The binder in this tutorial covers a surface of a YokE-like PH domain-containing protein from Euryarchaeota where a strand and its flanking loops lie beside the helix that ends the chain. The binder is a nanobody, numbered sequentially rather than by an antibody scheme. Nothing here is measured: every structure and every effect is predicted.

Target sequence: MALSDYLLPGEDIRFQSKSFVEYGGNRYQVIVTNKRIILYAQRGWIFKSDDVVTFKLEDIQGIKYKEEGIIGKKGIIEIHAKTIAKLSGPASEMKALYQQLLGFL

Starting nanobody: QVQLQESGGGLVQAGGSLRLSCAASGSSFSYNSMGWYRQAPGKQREFVAISFGWNTNYAGSVKGRFTISRDNAKNTVYLQMNSLEPEDTAVYYCNVFRSKRDYWGQGTQVTVSA

A model of the two together, with the target as the first chain:
């Protein structure tokens, strides 16, 4: 199934990240719609099952950014919604993504 | 908070070109996305094009004929419309999504005569 198959009525994409994030041991593209943040990964052909994680914009209380490590720093974006989701990747990419996500929230 | 002003619409013959502009006010920040929608008489508003800054997306019906571009220093998005067809006749609306809200311009009329 394509990403469009997971969109709600009246929901349109407003942003697709250039960078991928690691979440729960998997890599996702970050999608922002007028309703949600969606972590999207299309998985292999034979077992064609998409992996979709969603956060309603109205449930997001905020996002935070931090870095870990001394060399080759890891950036972490925390989405504070019903729970705290931690998205990670190279610090320069995550810092840029964090700044982009702030504009939608 | 965000005000959008479209311009550049008008009457053009089929096969012609128009360039729409939309200036956003209320902030000097670059908006993460700026886009264009259109609404023909008696039809629902439909997606035309969107710029995410690093990438763009188009409706299938305009792909290859329309080009979206932006000038972040001026908070302005453009829609270059080439090879216009009568089916492109509509009111064209600028869109910005910011702080969990959609903002719309008042629209600019594009009329393509046969």
């Amino acid at each position: 199934m394509a990403l469009s198959d997971y969109l709600l009525p009246g929901e349109d994409i407003r942003f697709q990240s250039k960078s991928f994030v690691e979440y729960g041991g998997n890599r996702y593209q970050v999608i922002v719609t007028n309703k949600r943040i969606i972590l999207y990964a299309q998985r292999g052909w034979i077992f064609k099952s998409d992996d979709v994680v969603t956060f309603k914009l109205e449930d997001i209380q905020g996002i935070k950014y931090k870095e870990e490590g001394i060399i080759g720093k890891k950036g972490i974006i925390e989405i504070h919604a019903k729970t705290i989701a931690k998205l990670s990747g190279p610090a320069s990419e995550m810092k840029a993504l964090y700044q982009q996500l702030l504009g939608f929230l | 908070q965000v005000q959008l002003q479209e311009s550049g619409g008008g009457l053009v013959q089929a096969g012609g070109s128009l360039r729409l502009s939309c200036a956003a006010s209320g902030s000097s920040f670059s908006y993460n996305s700026m886009g264009w929608y259109r609404q023909a008489p008696g039809k629902q508003r439909e997606f035309v094009a969107i710029s995410f800054g690093w990438n763009t997306n188009y409706a299938g019906s305009v792909k290859g004929r329309f080009t979206i571009s932006r000038d972040n220093a001026k908070n302005t998005v453009y829609l270059q419309m080439n090879s216009l067809e009568p089916e492109d006749t509509a009111v064209y609306y600028c869109n910005v999504f910011r702080s969990k809200r959609d903002y719309w311009g008042q629209g600019t009329q594009v009329t393509v005569s046969a």

Each variant adds one mutation to the incumbent, the best design so far, and is compared with it.

## Variant 1: R98Y

In which direction does R98Y shift affinity for the target?

Prediction: Sharply downward. The binder's R98, in CDR3, only grazes target G103, yet with tyrosine no reliable binding arrangement emerges. So slight a contact does not explain the loss.

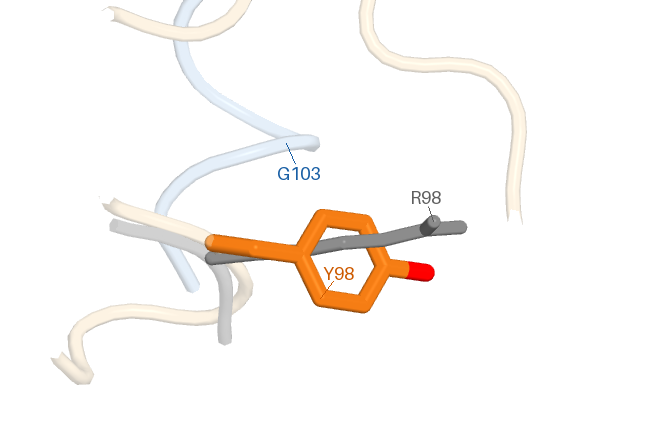
R98Y overlaid on the earlier pose near target G103, with the old side chain gray, the new one orange and target residues blue. In every panel, a dashed line is a polar contact in that particular model; some don't hold up in repeat predictions, and the text doesn't count them.

## Variant 2: K100G

Would swapping the incumbent for K100G improve our hit?

Prediction: No, a major setback. The binder's K100, in CDR3, hydrogen-bonds to the backbones of target L57, I60 and F104 and rests against L57 and L105. Glycine gives no dependable pose, probably because it removes both the lysine's reach and its greasy stem while loosening the loop.

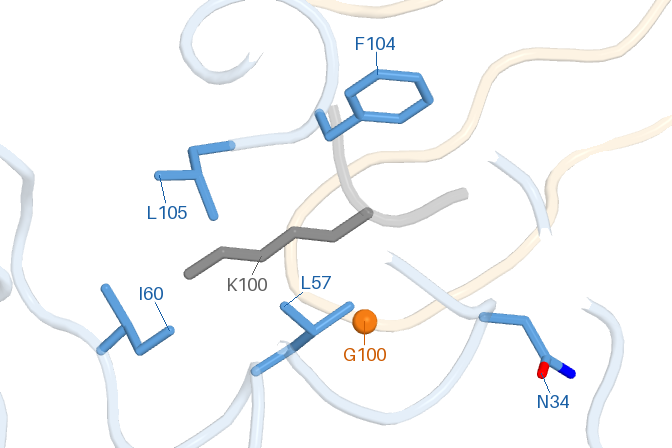
K100G with target L57, I60, F104 and L105.

## Variant 3: S99P

Does the S99P variant hold onto the target as well as before?

Prediction: No, far less well. The binder's S99, in CDR3, makes a backbone-to-backbone hydrogen bond with target G103. With proline the placement becomes uncertain. Proline has no amide hydrogen and restricts the backbone, either of which could upset this pairing.

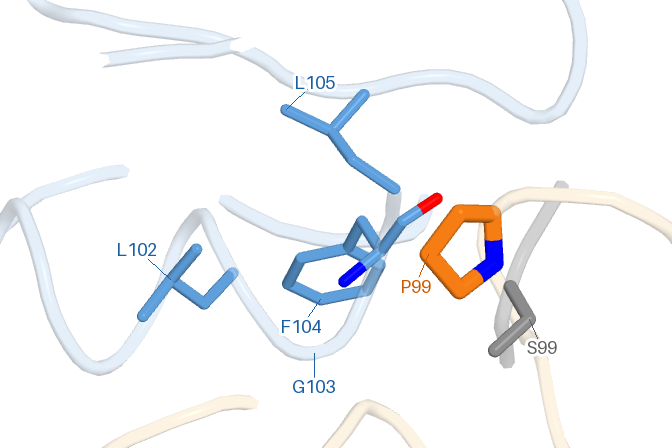
S99P overlaid on the earlier pose near target G103, F104 and L105.

## Variant 4: S99R

Is S99R tolerated without loss of affinity?

Prediction: Yes, and affinity even improves. Arginine keeps serine's backbone bond to target G103 and also lies against target L105. Its long side chain plausibly adds buried surface while leaving the backbone free to pair. S99R joins the incumbent.

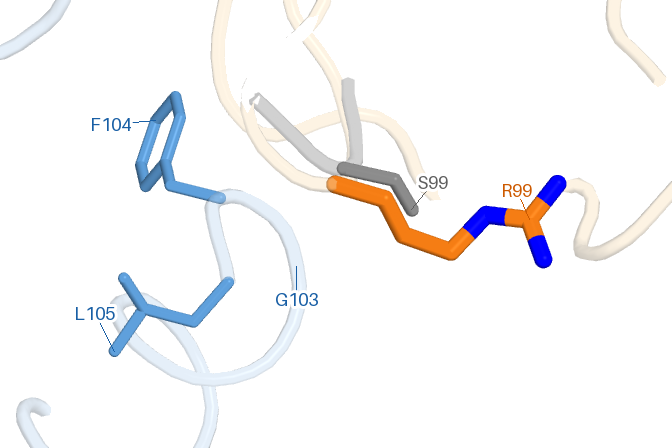
S99R with target G103, F104 and L105.

## Variant 5: F52Y

Does F52Y disrupt the binder's association with the target?

Prediction: Yes, severely. The binder's F52, in CDR2, lies along target I13, R14, F15 and Q16, whereas tyrosine keeps only F15. Binder S33 gains contact with target F104, but binder W54 loses target Q16 and binder Y37 loses its hydrogen bond to target D12. The site seems to lack room for the added hydroxyl.

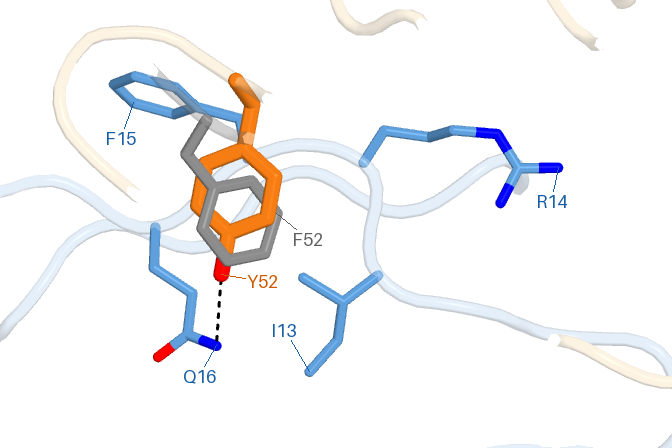
F52Y with target I13, R14, F15 and Q16.

## Variant 6: I50P

Does I50P tend to improve or spoil binding?

Prediction: It spoils it badly. The binder's I50, in CDR2, leans on target R14, while proline makes no lasting contact. Binder Y37, F52 and W54 also lose contacts with target D12, Q16 and S17, respectively, suggesting that proline distorts the surrounding binding face.

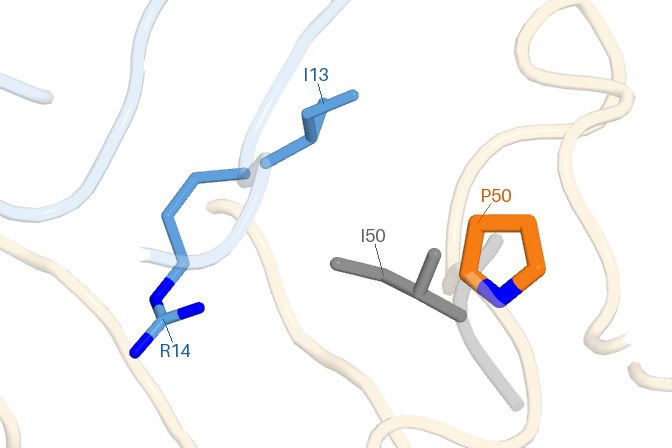
I50P with target I13 and R14.

## Variant 7: D102G

Which way does D102G move affinity?

Prediction: Steeply downward. The binder's D102, in CDR3, forms a salt bridge with target R14, and the glycine variant finds no convincing pose. Removing the arginine's negative partner is the likely cause, though extra loop flexibility may contribute.

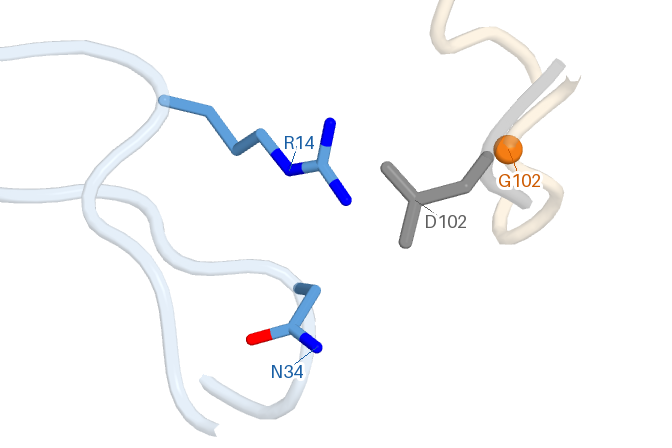
D102G with target R14 and N34.

## Variant 8: F52I

Would F52I make a better hit than the incumbent?

Prediction: No, a much poorer one. The binder's phenylalanine spans target I13 through Q16, but with isoleucine the complex cannot be placed reliably. Although both are hydrophobic, a branched chain probably cannot cover the strand as a flat ring does.

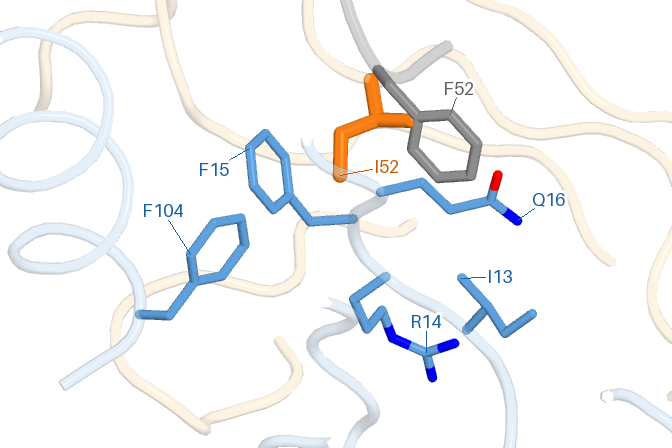
F52I overlaid on the earlier pose near target I13 through Q16 and F104.

## Variant 9: R98A

Does the R98A variant grip the target as well as the incumbent?

Prediction: No, its hold is far weaker. The binder's R98 merely brushes target G103 and F104, yet alanine, like tyrosine, leaves no trustworthy pose. The contacts offer no explanation; arginine may help shape CDR3.

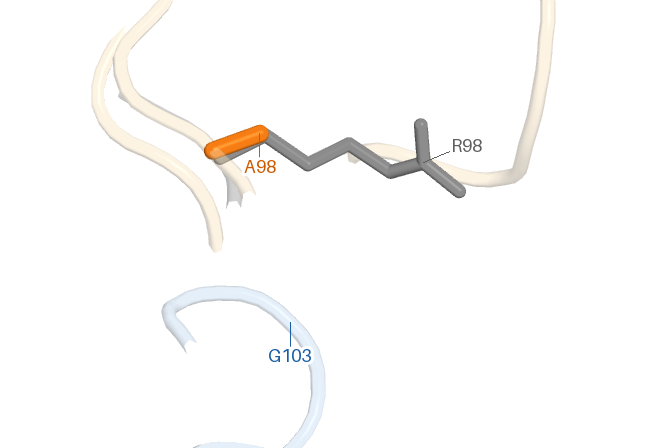
R98A with target G103.

## Variant 10: S33Y

Can the binder take S33Y without losing affinity?

Prediction: No, much affinity is lost. The binder's S33, in CDR1, hydrogen-bonds to the backbone of target R14. Tyrosine yields no settled arrangement, presumably because its ring cannot fit where a small serine approaches the strand so closely.

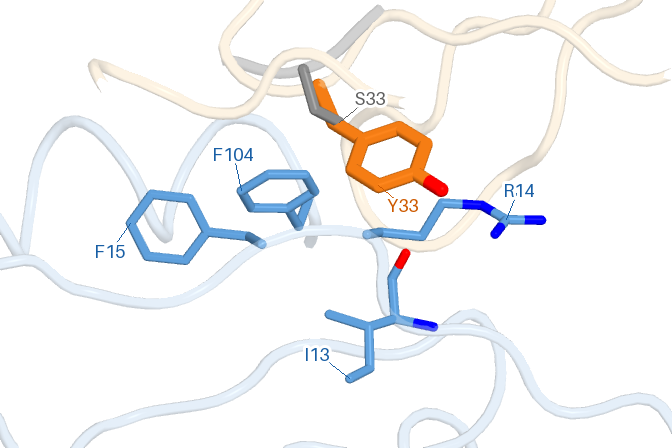
S33Y overlaid on the earlier pose near target I13, R14, F15 and F104.

## Variant 11: W54F

Does W54F interfere with association?

Prediction: Yes, strongly. The binder's W54, in CDR2, covers target Q16, S17 and K18 and hydrogen-bonds to the Q16 backbone. Phenylalanine, smaller and lacking a ring NH, touches target K18 and Q100 instead. Binder N55 picks up a bond to Q16, but binder S33 trades its bond to target R14 for contact with F104, and binder F97 leaves target T33. The interface appears to shift without the indole.

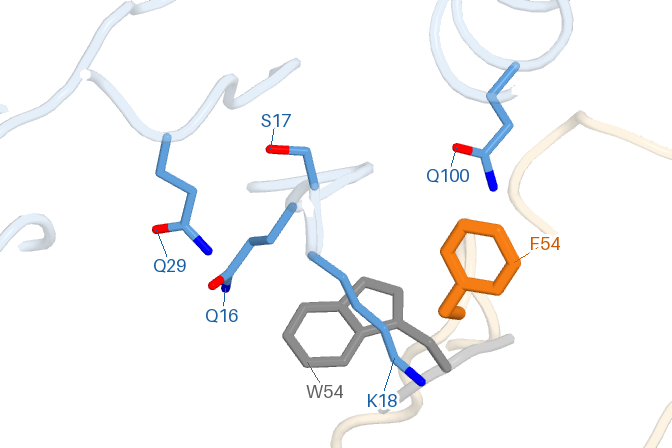
W54F with target Q16, S17, K18 and Q100.

## Variant 12: F97L

Is F97L likely to help or harm binding?

Prediction: It does great harm. The binder's F97, in CDR3, sits among target R14, T33, N34, L57 and F104. Leucine produces no credible pose, probably because it is too small to bridge these separate parts of the target chain.

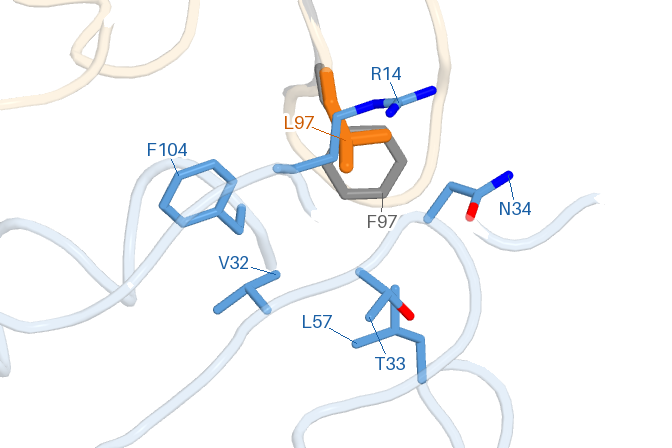
F97L overlaid on the earlier pose near target R14, T33, N34, L57 and F104.

## Variant 13: N32P

In which direction does N32P push affinity?

Prediction: Upward. The binder's N32, in CDR1, rests on target F104; proline keeps that contact and adds target F15 and Q100. Its nonpolar ring likely suits the two phenylalanines better than an amide does, and it may stiffen the loop. N32P joins S99R in the incumbent.

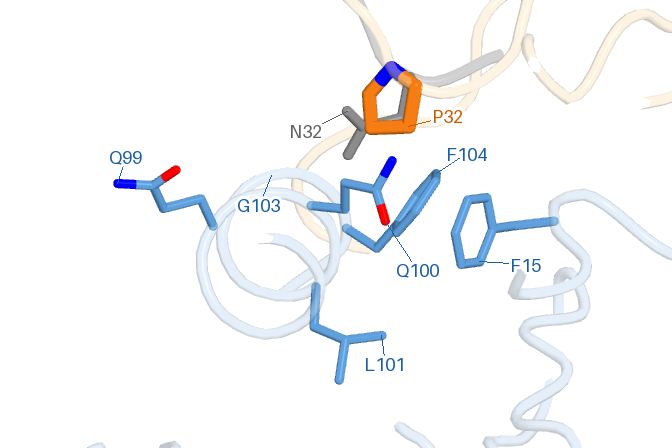
N32P with target F15, Q100 and F104.

## Variant 14: F97I

Would replacing the incumbent with F97I be a step forward?

Prediction: No, a long step back. Isoleucine retains the phenylalanine's contacts with target R14, N34 and F104 but misses L57. Binder P32 and F52 lose target F15 and I13, respectively, and binder R99 loses its backbone bond to target G103. As with leucine, the smaller side chain seems to underfill the site.

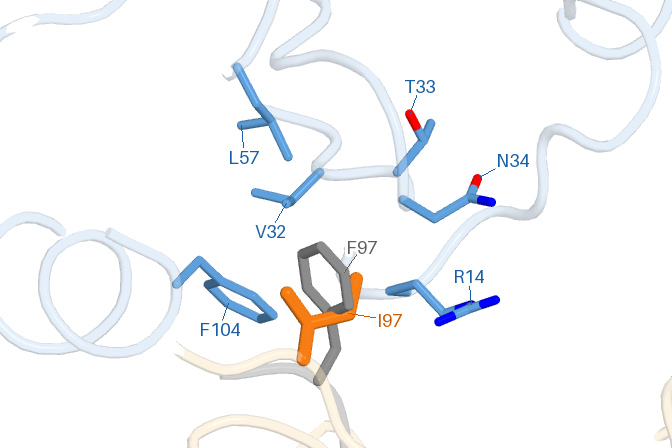
F97I with target R14, N34, L57 and F104.

## Variant 15: W54E

Does the W54E variant keep its hold on the target?

Prediction: It holds far less well. Glutamate makes no stable contact where tryptophan covers target Q16 through K18. Binder N55 now engages K18, while binder P32 exchanges target F15 and Q100 for G103, and binder S33 loses its bond to target R14. A negative charge near a lysine apparently cannot replace the broad, hydrogen-bonding ring.

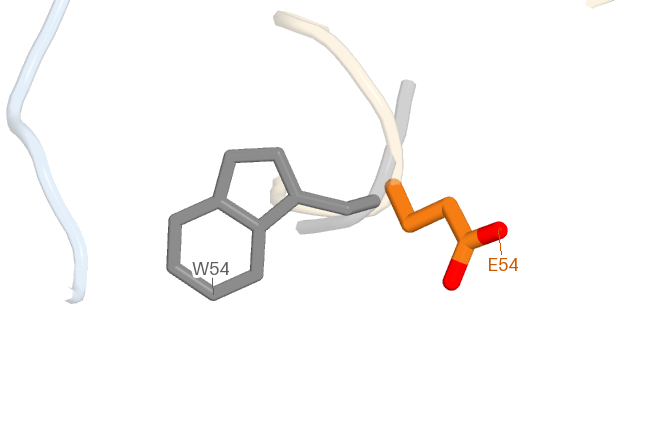
W54E with the old binder overlaid on the new pose and no target residue near enough to draw.

## Variant 16: F52L

Is affinity preserved with F52L?

Prediction: No, it falls heavily. Leucine reaches target R14 and Q16 but gives up the phenylalanine's contacts with I13 and F15, and binder P32 also loses F15. Together with tyrosine and isoleucine, this suggests a site that needs a flat ring with no polar tip.

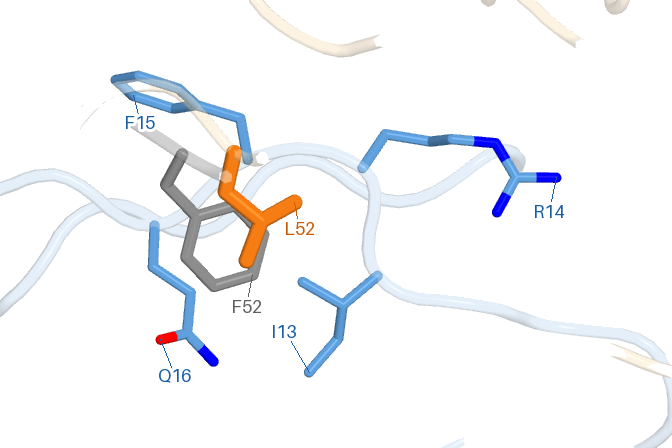
F52L with target I13, R14, F15 and Q16.

## Variant 17: I50V

Does I50V disturb the association?

Prediction: Yes, though less drastically than proline. Isoleucine presses against target R14, whereas valine only skims I13 and R14. Being one carbon shorter probably leaves it just shy of a snug fit.

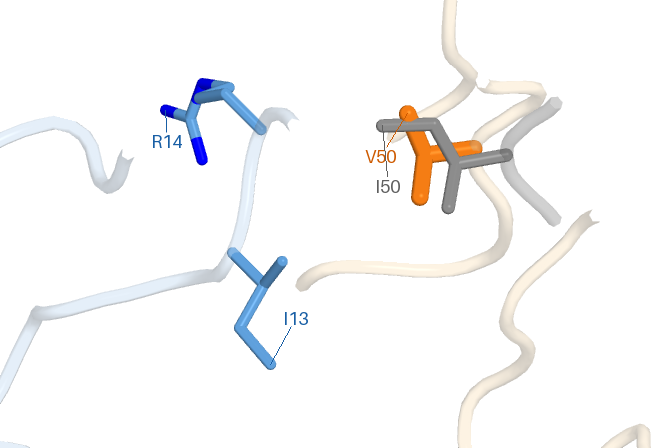
I50V with target I13 and R14.

## The resulting design

The best design overall carries N32P+S99R. It is predicted to bind far better than the starting nanobody, with moderate confidence in the modelled interface.

Final sequence: QVQLQESGGGLVQAGGSLRLSCAASGSSFSYPSMGWYRQAPGKQREFVAISFGWNTNYAGSVKGRFTISRDNAKNTVYLQMNSLEPEDTAVYYCNVFRRKRDYWGQGTQVTVSA

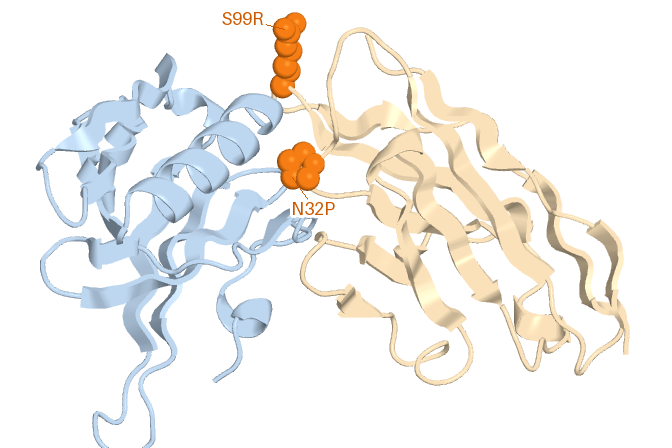
The whole final complex, with the target pale blue, the binder pale orange and the side chains of N32P+S99R as orange spheres.

## What this target wants

The predictions favor a binder that surrounds target R14. On the binder, that means an acid at 102 for the salt bridge, a full-length isoleucine at 50 and a small hydrogen-bonding residue at 33. Framework Y37 also bonds to R14, though no variant tests it.

They also favor particular aromatic rings: binder F52 along the target strand, W54 over target Q16 through K18, and F97 between target R14, L57 and F104.

Around the target's terminal helix, the preferred binder residues are proline at 32 against target F15 and F104, arginine at 99 pairing backbones and reaching target L105, and lysine at 100 bonding to the backbones of target L57 and I60. Binder R98 is best kept despite its scant contact.

The changes to avoid, by these predictions, are shrinking the aromatic rings, adding a hydroxyl at binder position 52 or bulk at 33, placing glycine at 100 or 102, and placing proline at 50 or 99.